# Tuning a nanobody against a DUF7079 family protein

The target is a DUF7079 family protein from Reinekea marina, or possibly one domain of it. Its site spans helices and loops, with hydrophobic and aromatic side chains beside acidic ones.

Target sequence: MMMSQINLNKRKPVWVALSDLFLDTDVTRYYENIVRVCVESDYSPEEIRLILFDEVAPAVSKNLLSVAGEWSGFDKGWLIEEIIRGIRRKKPFFGFLNKWTKTIGIKHYLKEHWSVLEPRIVALRDGA

Starting nanobody: QVQLVESGGGLVQAGGSLRLSCGASGTISSFSLVGWYRQASGKQRELVASIMFGDIIVYADSVKGRFTISRDNAKNTVYLQMNSLKPEDTAVYYCKAVRRRRNSLEAYWGQGTQVTVSS

Backbone model:
Amino acid sequence: MMMSQINLNKRKPVWVALSDLFLDTDVTRYYENIVRVCVESDYSPEEIRLILFDEVAPAVSKNLLSVAGEWSGFDKGWLIEEIIRGIRRKKPFFGFLNKWTKTIGIKHYLKEHWSVLEPRIVALRDGA
Amino acid sequence: QVQLVESGGGLVQAGGSLRLSCGASGTISSFSLVGWYRQASGKQRELVASIMFGDIIVYADSVKGRFTISRDNAKNTVYLQMNSLKPEDTAVYYCKAVRRRRNSLEAYWGQGTQVTVSS
């Protein structure tokens, strides 16, 4: 995905909401808000899945693993900038983080949450 | 407010083994990441092994197959089993724990334990 094709006003709320899946608490309590934000975004469920796996998860994971200087408050501004930096690097940077996010453990973690979120997004858009 | 205390370091000959322990004052299962990092003299601190989001384990390529990270939630302790040690594993080993909250990320480090591998 090239940066010139991303509507940041539409994308940023989705990035922030999806990042709640990586908090230090029972993240299932955030499902209702994540679903609402995703529905309001008008991204398709497949697009949201790719945003989670390829954009949000790599940025958050890099922050958690870093030694210094990159954990000075995990605020919305830092998150947005780190995701943008990852997208701008395209294949080489995403390739590194993509390899990391494709580990069996990360894949299962994301897939488990997505298996709950996707049906709820679909149901709410169908007028449920 | 979280205190991390490493132990188990020491001097060992190449090919030997050591087990490092990191005791935590808080509930270790509540951290987004717990892990081991190391810093050799004159070098930057680097990741060795971590457990993220409960059970997702990541190793540095240089230690894969030789080192094993594990945890015991009942004892609030993280372990690093180090086998087939090499002189290039010589470093101060640090325990790290991270809490990711909505508006902050809190990282805690232990004081470190020296591991010296002689040839």
């Amino acid at each position: 995905m090239m940066m010139s094709q991303i509507n940041l006003n539409k994308r940023k709320p989705v990035w922030v909401a999806l990042s709640d899946l990586f908090l230090d608490t029972d993240v299932t309590r955030y499902y209702e808000n994540i679903v609402r934000v995703c529905v309001e975004s008008d991204y398709s469920p497949e697009e949201i899945r790719l945003i989670l796996f390829d954009e949000v998860a790599p940025a958050v994971s890099k922050n958690l693993l870093s030694v210094a200087g990159e954990w000075s408050g995990f605020d919305k501004g830092w998150l947005i900038e780190e995701i943008i930096r990852g997208i701008r690097r395209k294949k080489p940077f995403f390739g590194f983080l993509n390899k990391w996010t494709k580990t069996i453990g990360i894949k299962h973690y994301l897939k488990e949450h997505w298996s709950v979120l996707e049906p709820r997004i679909v149901a709410l858009r169908d007028g449920a | 407010q979280v205190q991390l205390v490493e132990s188990g370091g020491g001097l060992v000959q190449a090919g030997g083994s050591l087990r490092l322990s990191c005791g935590a004052s808080g509930t270790i299962s509540s951290f987004s990441l717990v892990g081991w990092y190391r810093q050799a003299s004159g070098k930057q601190r680097e990741l060795v092994a971590s457990i993220m989001f409960g059970d997702i384990i990541v190793y540095a390529d240089s230690v894969k197959g030789r080192f094993t990270i594990s945890r015991d939630n009942a004892k609030n302790t993280v372990y690093l089993q180090m086998n087939s040690l090499k002189p290039e594993d010589t470093a101060v080993y640090y325990c790290k724990a991270v809490r990711r909250r909505r508006n902050s990320l809190e990282a805690y480090w232990g004081q470190g334990t020296q591991v010296t591998v002689s040839s």

Numbering is sequential along each chain, with no antibody scheme. Initially, the binder's CDR1, CDR2 and framework cover target F22, L64, L65, V67, I106 and Y109, while CDR3 reaches target S19, D20, D24 and F74. Each variant is compared with the baseline, the best design so far. Nothing here is measured: all structures and outcomes are computed predictions.

## 1. What does M52Q/V98I do?

It is predicted to weaken binding greatly, leaving no reliable model of the complex. In the baseline, binder M52 in CDR2 rests against target L65 and I106, while V98 in CDR3 grazes target L64. A polar glutamine may suit that hydrophobic patch poorly, though the larger isoleucine could also contribute.

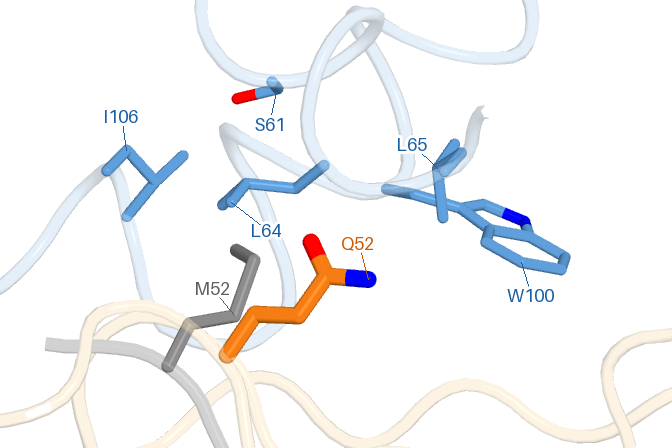
M52Q near target L64, L65 and I106, with the old side chain gray, the new one orange and target residues blue. The close-ups each come from a single predicted structure, whose polar contacts are dashed; some don't hold up in repeat predictions, and the text doesn't count them.

## 2. How does S50E/R101F fare?

Predicted binding is far weaker, and the variant cannot be placed with confidence. Binder S50 sits at the fringe of target L65, and binder R101 near target L23 and D24. Adding a charge beside leucine or removing a positive one near aspartate could each be costly.

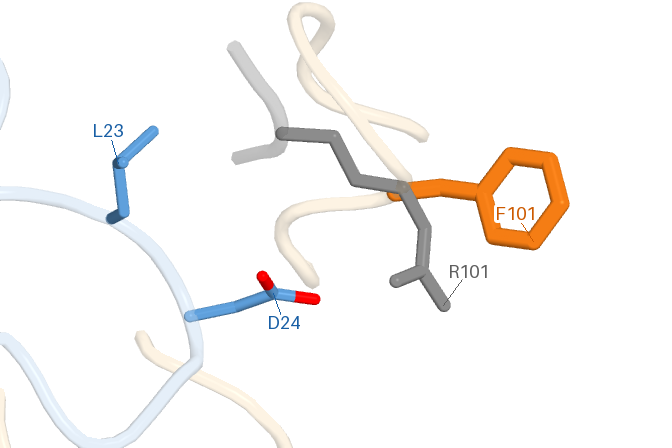
R101F beside target L23 and D24, with the variant laid onto the baseline's pose.

## 3. What follows from R100A/R102K?

Predicted binding is about the same, and the baseline stays. In CDR3, A100 gives up arginine's hydrogen bonds to target S19 and its contact with F22, but keeps the backbone hydrogen bond with D24 and still meets F74. Binder K102 preserves the salt bridge to target D20, and binder L105 gains contact with target G73. The well-connected R100 side chain seems less important than it looks.

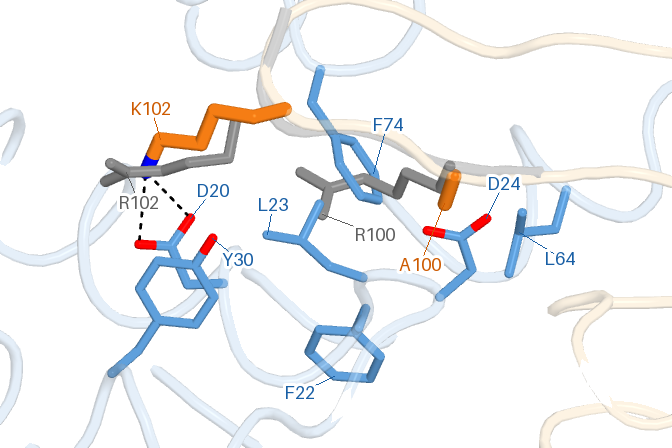
R100A/R102K among target D20, F22, D24, Y30 and F74.

## 4. What happens with R100Q/R102P?

This variant is predicted to bind worse. Binder Q100 trades the hydrogen bonds to target S19 for one to the F22 backbone. Binder P102 touches target L23 but cannot pair with D20, and binder K96 loses its hydrogen bond to target L64. Proline may also constrain CDR3 unfavorably, although neither substitution is tested alone.

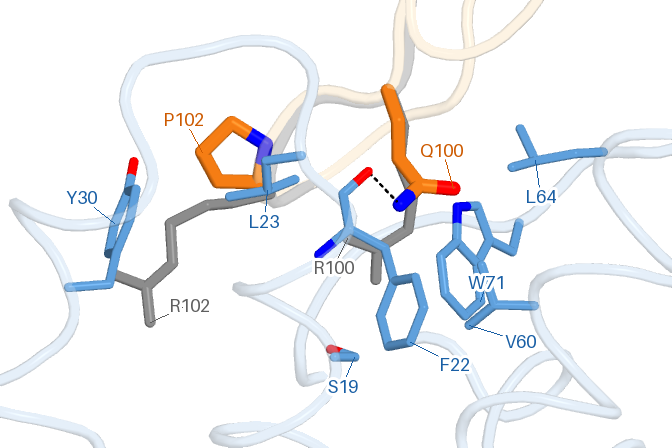
R100Q/R102P with target S19, F22, L23, Y30 and L64.

## 5. What is the effect of S32N/I56V?

The pair is predicted to strengthen binding and enters the baseline. In CDR1, S32 only leans on target L64, whereas N32 also meets D24 and hydrogen-bonds to the backbone of F22 and L23. In CDR2, V56 keeps contact with target G105 and I106 but lets go of Y109. Asparagine's longer polar reach is a plausible reason, though valine may share the credit.

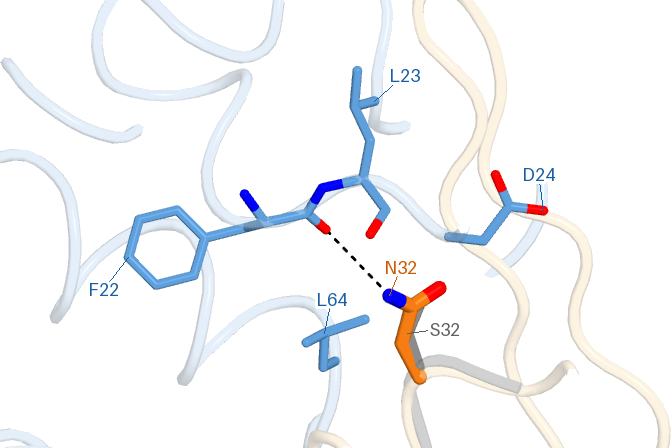
S32N beside target F22, L23, D24 and L64.

## 6. How does N32D/N103T compare?

Predicted binding is much weaker, with no dependable pose. Aspartate resembles asparagine in shape, but at binder position 32 it could not donate side-chain hydrogen bonds and would bring negative charge near target D24. Binder N103 only skims target F74, D75 and K76, yet its replacement cannot be ruled out as a cause.

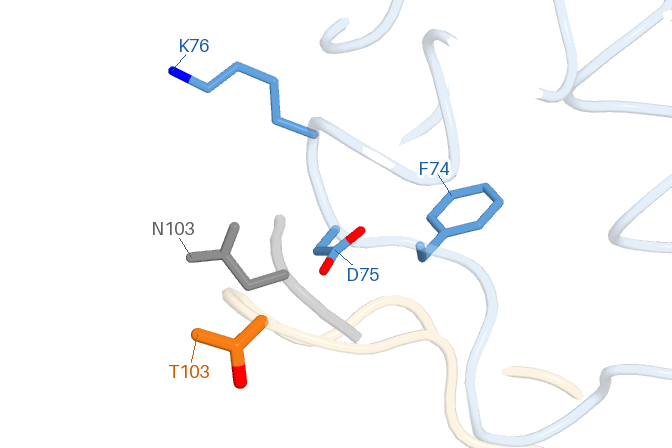
N103T near target F74, D75 and K76, with the variant laid onto the baseline's pose.

## 7. What does R102Y/S104A do?

It leaves predicted binding essentially unchanged and is not kept. Binder Y102 lies against target Y30 in place of arginine's contacts with D20 and L23, while A104, like serine, only brushes target F74. Binder R101 also loses a salt bridge to target D24. Aromatic contact may make up for the missing charge pairing.

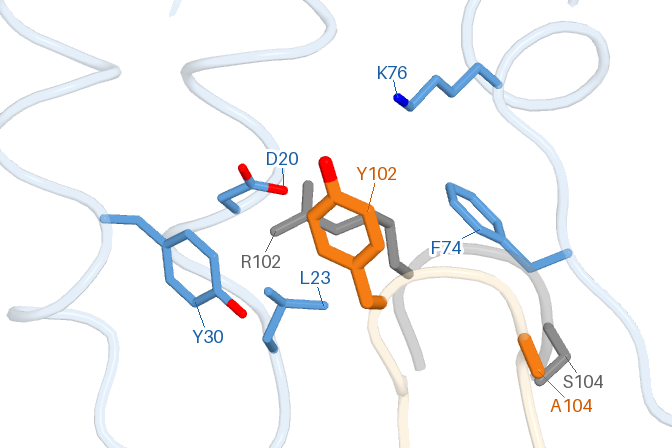
R102Y/S104A with target D20, L23, Y30 and F74.

## 8. What comes of S30N/N32S/V34I/N103D?

The variant is predicted to bind about as well as the baseline, which stays. Back at serine, binder position 32 loses its hydrogen bonds to the target backbone. Binder N30 and D103 remain peripheral, I34 makes no lasting contact, and packing shifts elsewhere, with binder M52 taking over from F53 against target I106. Either the N32 bonds are dispensable or other changes offset their loss.

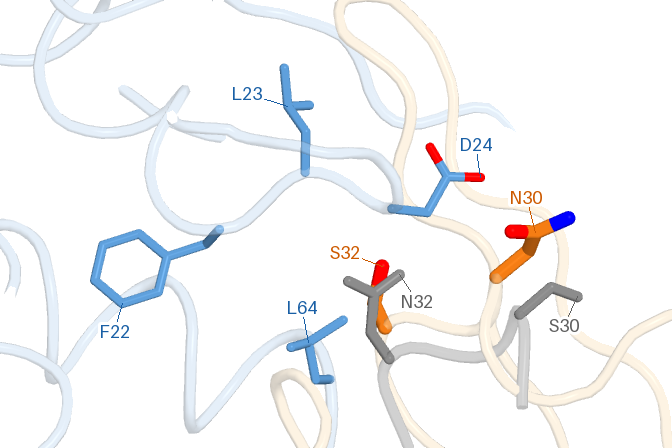
N32S and S30N near target F22, L23, D24 and L64.

## 9. How does F53M/R100A fare?

Predicted binding holds roughly level, so the baseline remains. In CDR2, M53 still meets target F22 and Y109, though no longer L64 or I106. Binder A100 retains only its contact with target F74, and binder N32 loses some contacts, but binder R102 gains hydrogen bonds to target S19 and the F74 backbone. Methionine may be an adequate hydrophobic stand-in, while the nearby arginine appears to take on part of R100's role.

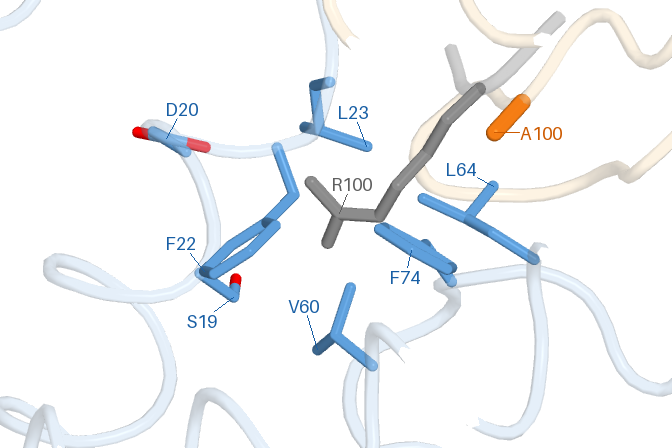
R100A among target S19, F22, L23 and F74.

## 10. What happens with R102K/S104G?

Predicted binding is stronger, and this becomes the baseline. Binder K102 keeps the salt bridge to target D20 while dropping contact with L23, and G104 stays at the edge of target F74. These contacts do not explain the gain. Glycine might let CDR3 settle more comfortably, but its effect is not isolated.

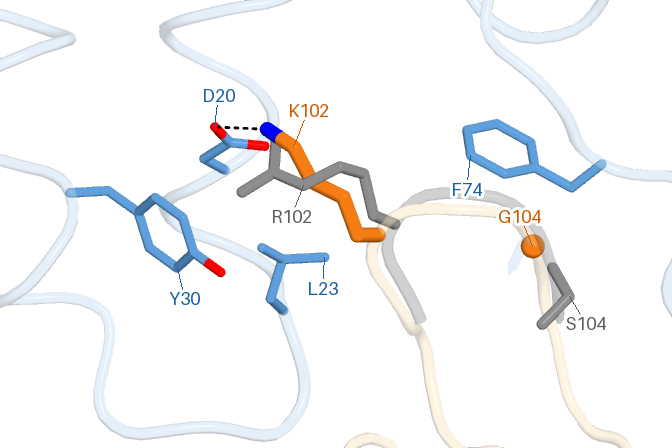
R102K/S104G with target D20, L23, Y30 and F74.

## 11. What follows from S50F/V58T/V98P/R100E?

The combination is predicted to bind far worse, and no credible complex emerges. In the baseline, binder S50 grazes target L65, binder V98 rests on target L64, and binder V58 has no regular partner. At position 100, where alanine is tolerated in other variants, glutamate might be repelled by target D20 and D24. Bulk at 50 or proline at 98 could equally disrupt the fit.

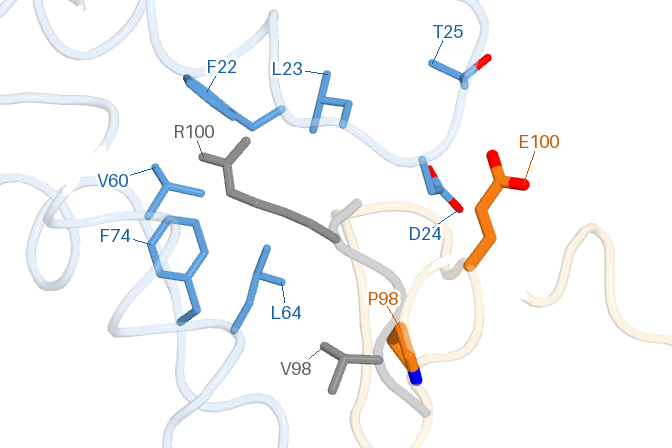
R100E and V98P near target F22, D24, L64 and F74, with the variant laid onto the baseline's pose.

## 12. What is the effect of F53G/A107G?

These substitutions are predicted to weaken binding sharply. Binder F53 nestles against target F22, L64 and Y109, and glycine keeps none of that contact. Binder M52 also parts from target L64, while G107 in CDR3 merely skims target W71. Since the M53 variant holds level, the loss of hydrophobic bulk is a likely cause, perhaps compounded by looser loops.

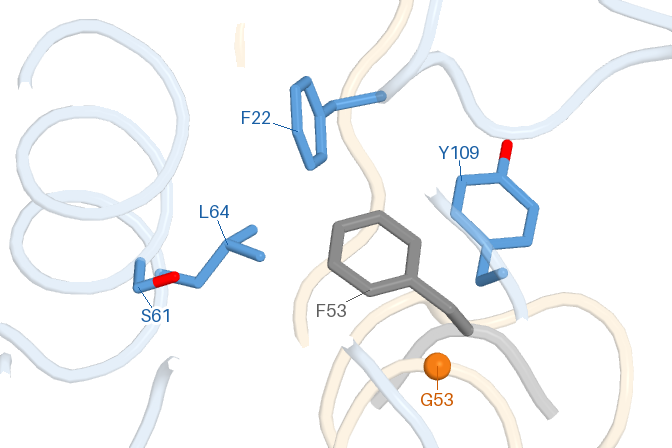
F53G facing target F22, S61, L64 and Y109.

## 13. How does N32T/V56I compare?

Predicted binding is weaker. Binder T32 still touches target L64 but loses the contact with D24 and the hydrogen bond to the L23 backbone. Binder I56 meets target G105 and I106 just as valine does. The contacts point to position 32, but variant 8 loses N32 without a net penalty, so the return to isoleucine may matter too.

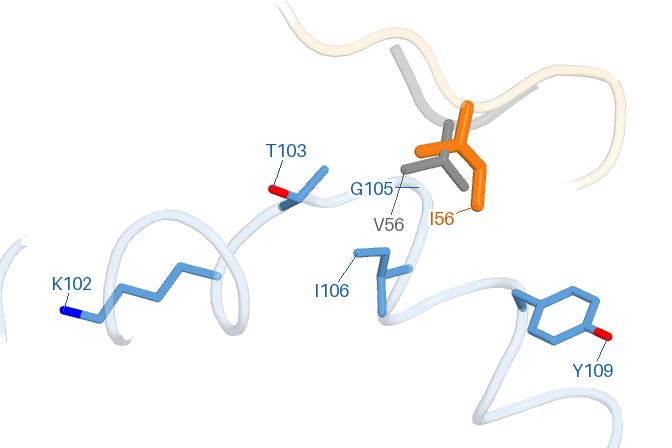
V56I beside target G105, I106 and Y109.

## 14. What does S30Q/D55G/N103D/E106Y do?

It is predicted to strengthen binding, and all four substitutions join the baseline. Binder D103 forms a backbone-to-backbone hydrogen bond with target F74. Binder Q30 and Y106 only brush target D24 and G73, respectively, and position 55 has no stable contact before or after. The new bond may help, but N103D does not produce it in variant 8, so it probably depends on the surrounding loop.

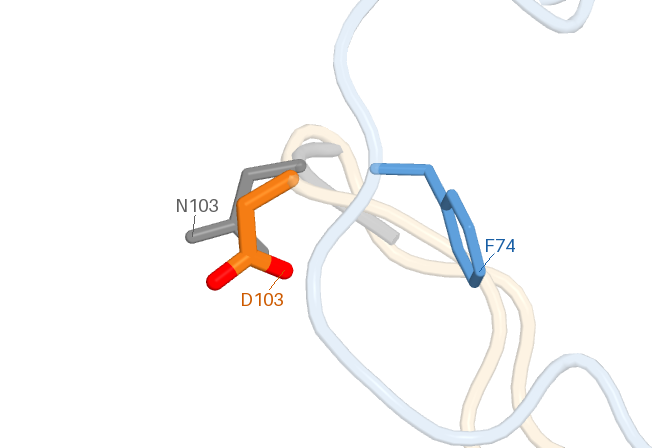
N103D next to target F74.

## 15. What comes of N32W/A107W?

The variant is predicted to bind much worse and has no trustworthy placement. In the baseline, binder N32 hydrogen-bonds to the backbone of target F22 and L23, and binder A107 sits against target W71. Tryptophan may simply be too large for one or both spaces.

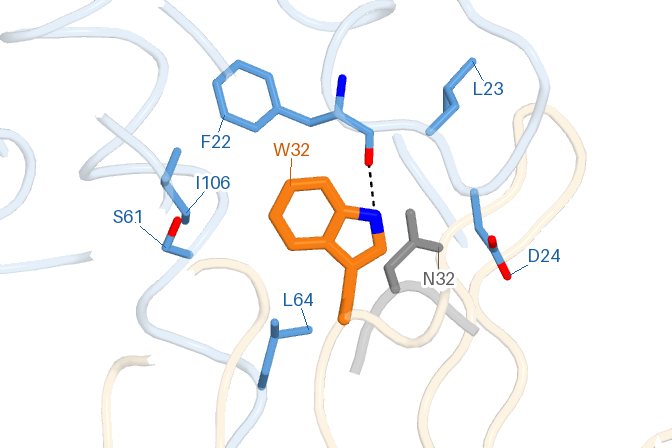
N32W among target F22, L23, D24 and L64.

## The resulting design and what the predictions favor

Variant 14 is the best overall, carrying S30Q/S32N/D55G/I56V/R102K/N103D/S104G/E106Y. It is predicted to bind far better than the start, with moderate confidence in its modelled interface.

Final sequence: QVQLVESGGGLVQAGGSLRLSCGASGTISQFNLVGWYRQASGKQRELVASIMFGGVIVYADSVKGRFTISRDNAKNTVYLQMNSLKPEDTAVYYCKAVRRRKDGLYAYWGQGTQVTVSS

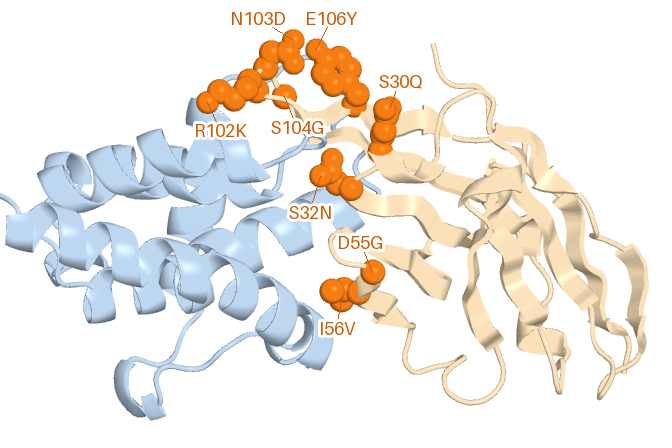
The final complex, with the target pale blue, the binder pale orange and side chains that differ from the start as orange spheres.

The predictions favor a hydrophobic center, with binder L33, M52, F53, V56 and V98 covering target F22, L64, L65, I106 and Y109. Position 53 appears to need a sizeable nonpolar side chain. Binder Y37, R45, L47 and K96 hold the target stretch from L64 to V67, although they, like L33, are never varied.

Around that center, the favored design has asparagine at binder position 32 to reach the target backbone, and positive R99, R101 and K102 facing target D24 and D20. It also uses the CDR3 backbone at 100 and 103 for hydrogen bonds, with glycine at 104. Alanine at 100 and tyrosine at 102 are tolerated in the combinations tried.

The predictions disfavor variants that strip hydrophobic character from 52 or 53, put acids at 32, 50 or 100, place proline at 98 or 102, or add large aromatics at 32, 50 or 107. Because every variant combines substitutions, each single-position preference remains an inference.